# Side-chain chemistry at a nanobody interface with glutaredoxin

The site on *Pseudoalteromonas* glutaredoxin posed a mixed chemical problem. Glutamates and other polar groups lay among leucines and aromatic rings, so a binder had to cover nonpolar surface without depriving nearby charges of partners. The effects reported here, structures and outcomes alike, are plausible predictions from a structural model and have not been measured.

Target sequence: MVKVALYYTPGCHLCEEALSLALCCVRESDILHQDILESEALVEKFQTSIPVLKSITTGKLLYWPFTQQQIQELVQEDGFNKNS

Starting nanobody: QVQLQESGGGLVQAGGSLRLSCAASGSTSSLAVRGWYRQAPGKQRELLASILSYGREIYADSVKDRFTISRDNAKNTVYLQINSLKPEDTAVYYCNSFRWGTGGSLESYWGQGTQVTVSS

Predicted starting complex, target first:
């Protein structure tokens, strides 16, 4: 099941780093890859911010820079909140 | 269109070292990320180390002090140096490479794996 979206463009060095950090935390099949150049809306939203990770379950965004721990927290909090 | 072949595995005593090799052939010039994974019996495959297209190395926290990834671009080969081997390092080791394709797809290439067995 897909857990995170990675917003990127090909040739983006930071996006390569983000992909590798995410792969330390989730399987390759858990990542939805979104090339922002394929959508005017995504370019408008993210063109100066890539790489960006988004939780599929919660919609929460992580903006670069981020760490393996932050990615783990992003995916571990999928849909659950221990307190409301 | 990309083929990966691992080598360098085998049986080794605890405390020993191995250097694994991953030769790539085919259309390799646009590979974004090249890396090493392992899978022990009954466990999920885990990423150990990656080397990025511009040379930056990324390590999983679990192996940071003992494993070193490197590459030789002339031979189109990525290496994993594994030191201070422990019985718990026993696994099949896979090399992998990724390239972003058109339409947001990720092209994923895997070797067949090489067995590393560490005896006490």

Numbering runs sequentially along each chain rather than by an antibody scheme. The starting nanobody's CDR1 and CDR2 loops faced the target helix carrying E16 and E17, while W100 in CDR3 lay between that helix and the target's Y8 and H33. Every mutation was made in the nanobody, on the best design so far, termed the incumbent.

## S50H and T102G

With S50H and T102G, the nanobody was predicted to grip more tightly than the starting design, and became the incumbent. In CDR2, serine had only grazed the target's S20, whereas histidine hydrogen-bonded to it and rested against the target's L23. Its longer, polar ring plausibly suited this mixed patch, although T102G, which removed a marginal CDR3 contact with the target's E38, may have contributed.

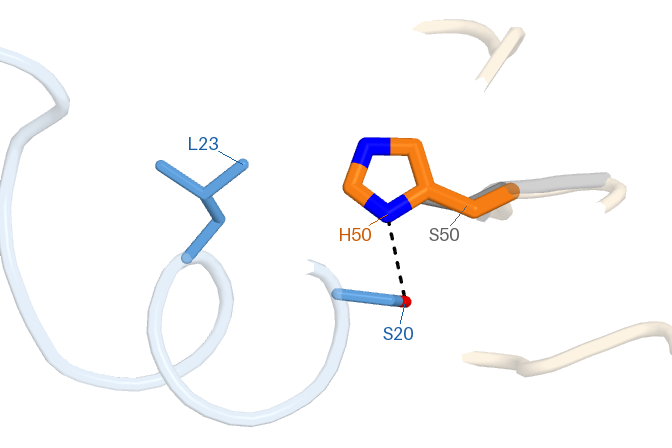
S50H beside target S20 and L23, with the old side chain gray, the new one orange and target residues blue. Throughout, dashed lines are the polar contacts of just the one model drawn; a bond that most other predictions lack is treated as absent in the text.

## H50F, L52I, S53D and Y54S

The comparison of H50F, L52I, S53D and Y54S with the incumbent returned far weaker predicted binding. No reliable pose emerged to explain it. In principle, phenylalanine could not keep the hydrogen bond to the target's S20, and aspartate put negative charge where serine had bonded to the target's E16.

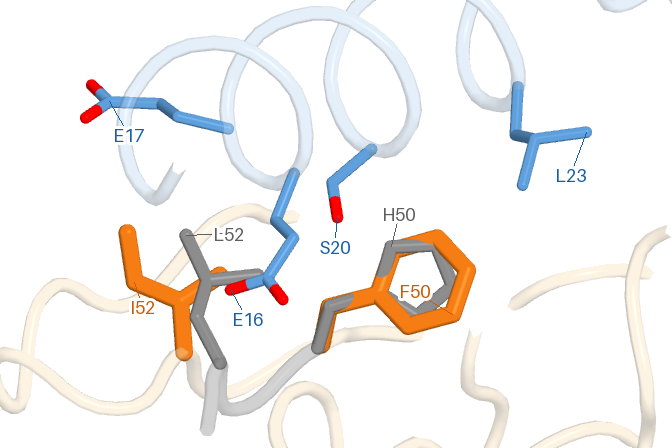
H50F and L52I with target E16, E17, S20 and L23.

## Y54P, R56Q, G101E and S108R

Y54P, R56Q, G101E and S108R sent predicted binding sharply down. The pose shifted, and two CDR2 anchors disappeared: tyrosine's contacts with the target's H13 and E17, and arginine's salt bridge to E17. In CDR3, E101 only brushed the target's P10, while R108 replaced a hydrogen bond to the target's E28 with a salt bridge, apparently insufficient compensation.

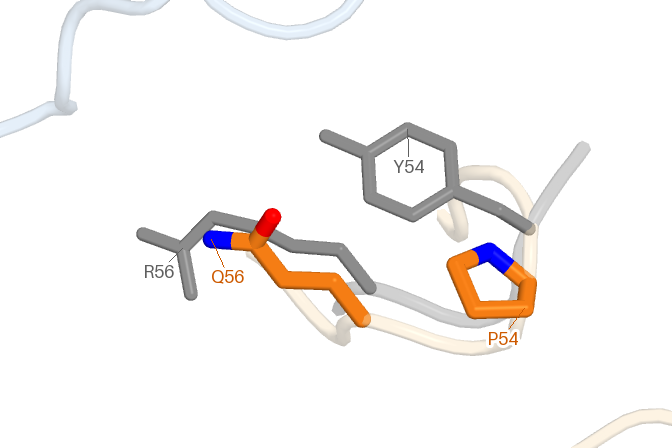
Y54P and R56Q, with the old binder laid onto the new pose and no target residue near enough to draw.

## H50Q, L52N, W100S and G104S

The mutant carrying H50Q, L52N, W100S and G104S was judged far worse in modelled binding. Tryptophan had covered the target's Y8, C15, E16, L19 and H33, a surface that serine was too small to span. Q50 still bonded to the target's S20, but N52 and S104 made only glancing contacts and the pose moved. Lost packing was the likely cost.

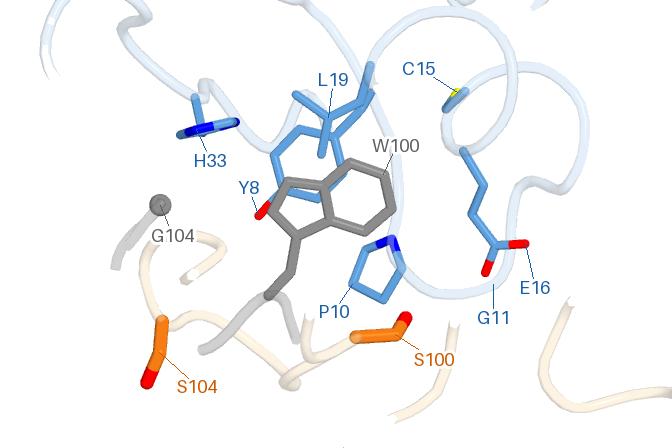
W100S and G104S with target Y8, P10, G11, C15, E16, L19 and H33.

## Y54F and G101A

After Y54F and G101A, the expected grip was about that of the incumbent, which was retained. Phenylalanine gave up hydrogen bonds to the target's E17 and H13 backbone but lay against H13 and E16, suggesting that the ring mattered more than the hydroxyl. Alanine lost only a faint contact with the target's Y8.

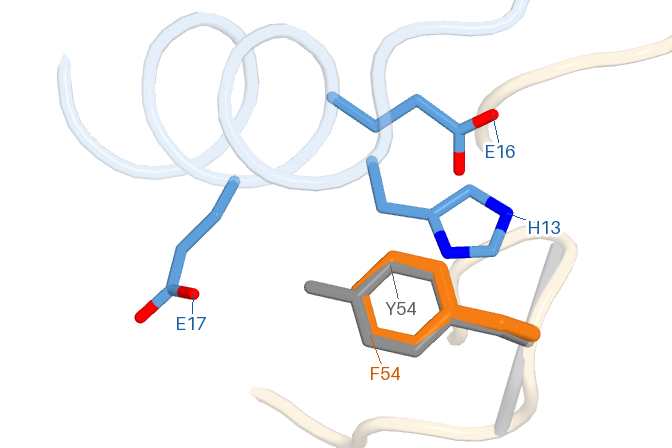
Y54F with target H13, E16 and E17.

## Y54N, R56S, I58W and F98Y

Set against the incumbent, Y54N, R56S, I58W and F98Y gave weaker predicted binding. The smaller N54 and S56 lost the packing on the target's H13 and the salt bridge to its E17, respectively, which probably hurt. W58 in CDR2 moved from the target's E17 to C24, while Y98 in CDR3 kept phenylalanine's contacts with the target's L23 and E28.

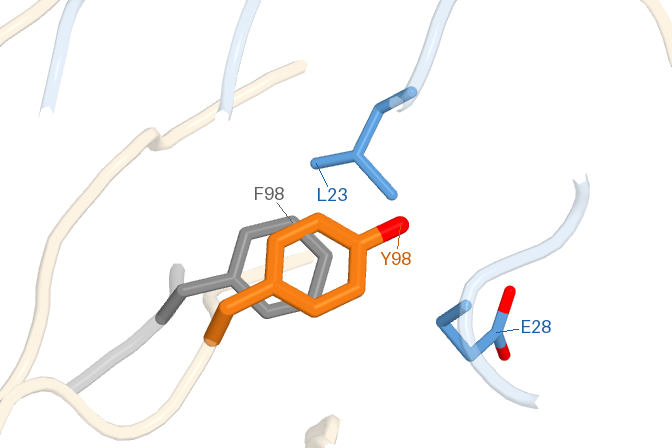
F98Y with target L23 and E28.

## I58P, Y59H, F98L and G104S

I58P, Y59H, F98L and G104S raised predicted binding, making this mutant the incumbent. Where glycine had scarcely touched, S104 hydrogen-bonded to the target's Q34, E38 and D35 backbone, and H59 in CDR2 settled against the target's S20. However, P58 and L98 lost packing, and the nanobody's R56 left the target's E17. No single mutation could be credited.

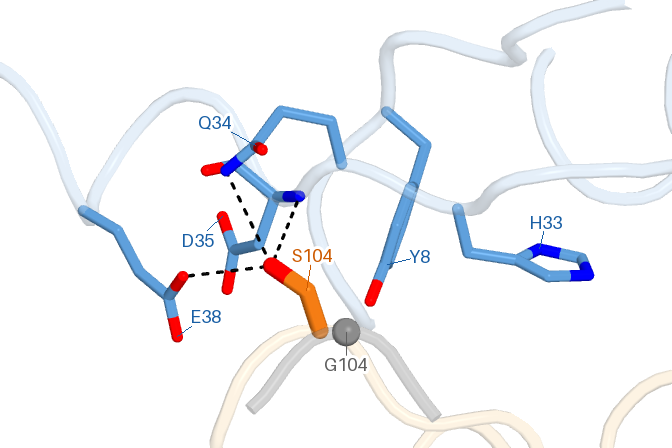
G104S with target Y8, H33, Q34, D35 and E38.

## R56K and P58V

The R56K and P58V mutant was judged better in computed binding and was carried forward. Arginine no longer had a steady partner, whereas lysine lay along the target's E17 and restored the salt bridge. Valine only skimmed the target's S20, so charge pairing was the more visible explanation, although removing proline may also have relaxed the backbone.

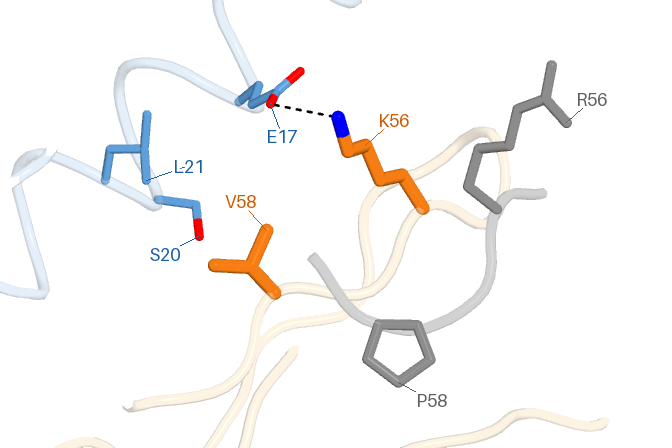
R56K and P58V with target E17, S20 and L21.

## V33R, H50S, S53R and K56T

Once V33R, H50S, S53R and K56T were made, the predicted grip was far looser. The pose was too uncertain to interpret. Arginines replaced small CDR1 and CDR2 residues beside the target's E16 and may have been too bulky despite their complementary charge. The side chains holding the target's S20 and E17 were also shortened.

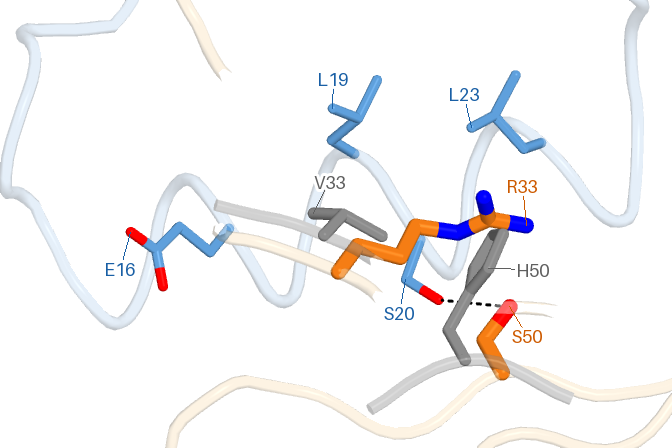
V33R and H50S with target E16, L19, S20 and L23.

## L52F, Y54H, S104P and S108K

For L52F, Y54H, S104P and S108K, the comparison gave much weaker predicted binding. Without a dependable pose, the cause remained open. The mutations altered packing against the target's H13, E16 and E17 and replaced the partner of its E28, while proline removed both the hydroxyl and the backbone NH at position 104.

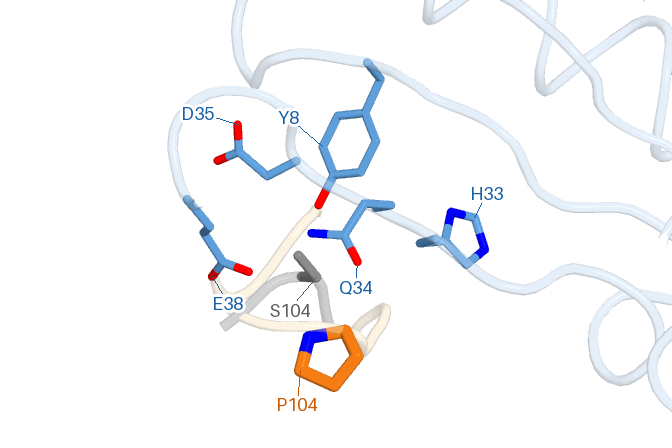
S104P, laid onto the earlier design's pose, with target Y8, H33, Q34, D35 and E38.

## A32I, H50S, L52A and Y54D

A32I, H50S, L52A and Y54D lowered predicted binding. I32 in CDR1 and A52 kept their contacts with the target's glutamates, but S50 lost its hold on the target's S20 and L23. D54 brought a like charge near the target's E17, whose salt bridge to the nanobody's K56 vanished, consistent with repulsion.

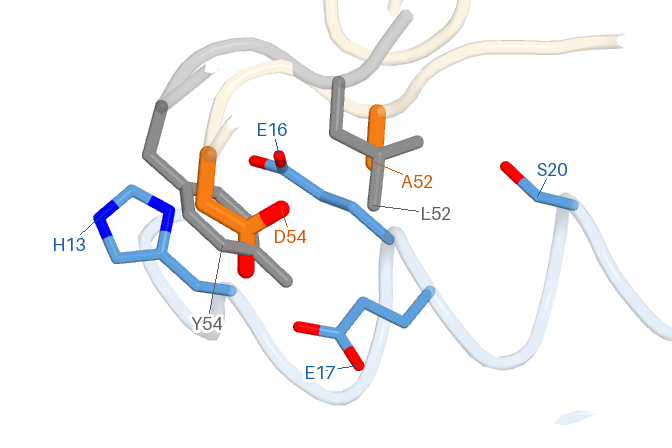
Y54D and L52A with target H13, E16, E17 and S20.

## L52A and W100Y

The L52A and W100Y mutant was judged far worse in modelled binding. Tyrosine preserved the hydrogen bond to the target's H33 but no longer covered its P10, C15 or E16, and alanine hardly reached E16. The nanobody's H50 and K56 also lost their polar bonds, suggesting that the smaller side chains had loosened the surrounding interface.

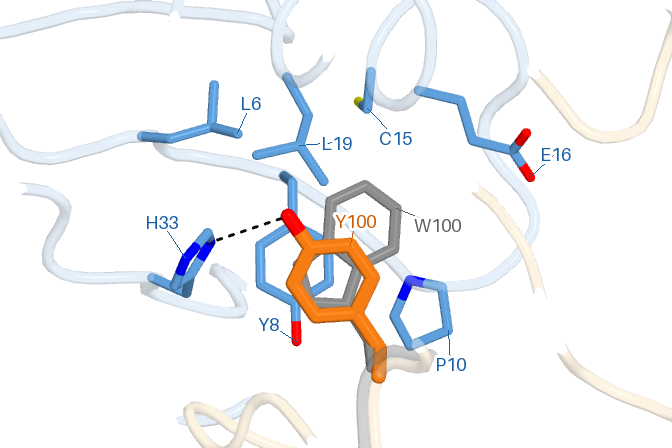
W100Y with target L6, Y8, P10, C15, E16, L19 and H33.

## L52F, S53D, S104G and L106I

With L52F, S53D, S104G and L106I, the expected grip was much looser. F52 and, in CDR3, I106 maintained their packing, while G104 exchanged serine's network for one backbone bond to the target's Y8. D53 lost both hydrogen bonds to the target's E16, plausibly through repulsion, and the nanobody's A32 and V33 also left E16.

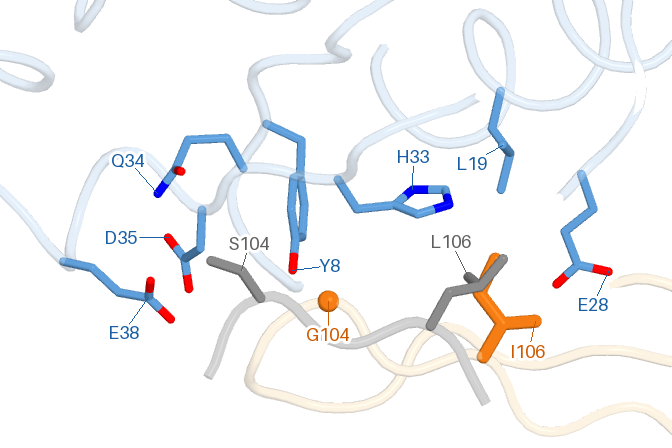
S104G and L106I with target Y8, L19, E28, H33, Q34, D35 and E38.

## A32V, S53E, Y54N and S104G

Relative to the incumbent, A32V, S53E, Y54N and S104G yielded weaker predicted binding. V32 still met the target's E16, but E53 no longer bonded to it, as might be expected between two carboxylates. N54 lost the target's H13, and G104 made no hydrogen bonds.

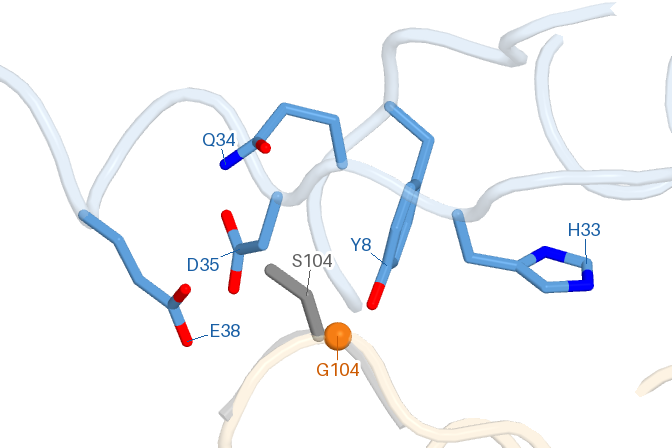
S104G with target Y8, H33, Q34, D35 and E38.

## A32L, S53A, L98M and S104G

A32L, S53A, L98M and S104G reduced predicted binding steeply. L32 stayed on the target's E16 and M98 gained packing on its L23, while G104 again shed serine's bonds. Even uncharged alanine at position 53 lost contact with E16, suggesting that the hydroxyl itself was useful.

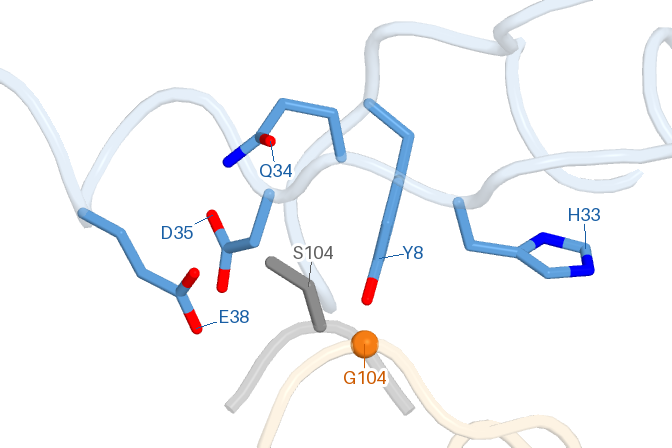
S104G with target Y8, H33, Q34, D35 and E38.

## V58I and S104G

The V58I and S104G mutant was judged equivalent in computed binding, and the incumbent stood. Isoleucine, like valine, made only slight contact, while glycine forfeited the bonds to the target's Q34, D35 and E38. That network therefore appeared dispensable, implicating the accompanying mutations in the earlier S104G losses.

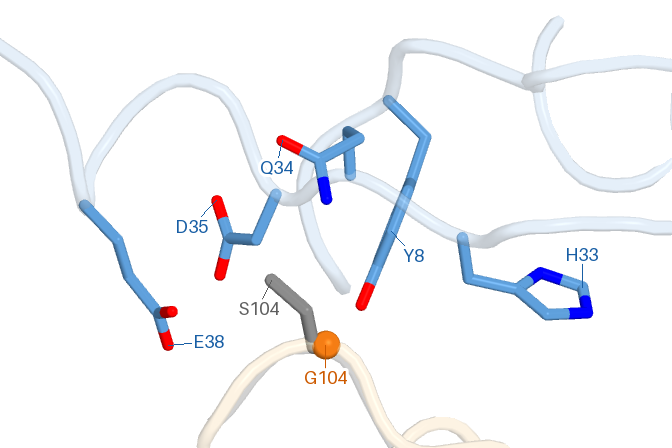
S104G with target Y8, H33, Q34, D35 and E38.

## What the predictions favored

The best design retained S50H, R56K, I58V, Y59H, F98L, T102G and G104S. It had a confidently modelled interface and was predicted to bind far better than the start.

Final nanobody: QVQLQESGGGLVQAGGSLRLSCAASGSTSSLAVRGWYRQAPGKQRELLAHILSYGKEVHADSVKDRFTISRDNAKNTVYLQINSLKPEDTAVYYCNSLRWGGGSSLESYWGQGTQVTVSS

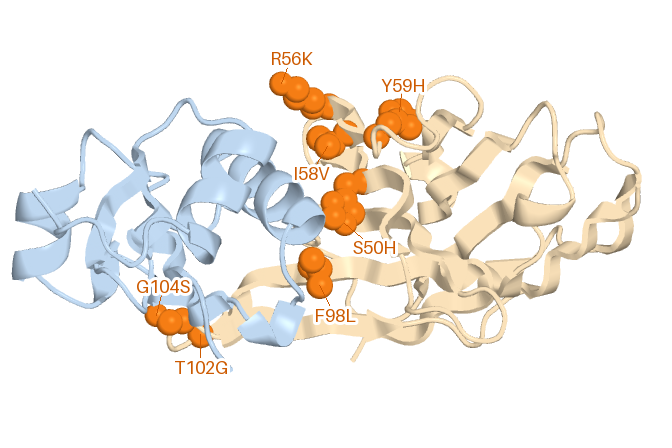
The whole final complex, with the target pale blue, the nanobody pale orange and side chains differing from the start as orange spheres.

Since mutations came in groups, each preference remained an inference. The predictions favored tryptophan at nanobody position 100, spanning the target's Y8, P10, C15, E16 and L19 and bonding to its H33. In CDR2, they favored histidine at 50 for the target's S20 and L23, leucine at 52 across E16 and E17, serine at 53 to hydrogen-bond E16, tyrosine or phenylalanine at 54 against H13, and lysine at 56 to pair with E17. Nanobody positions 58 and 104 appeared more tolerant. The changes to avoid were shrinking W100, removing the ring at 54 or the hydroxyl at 53, and placing acidic side chains beside the target's E16 and E17.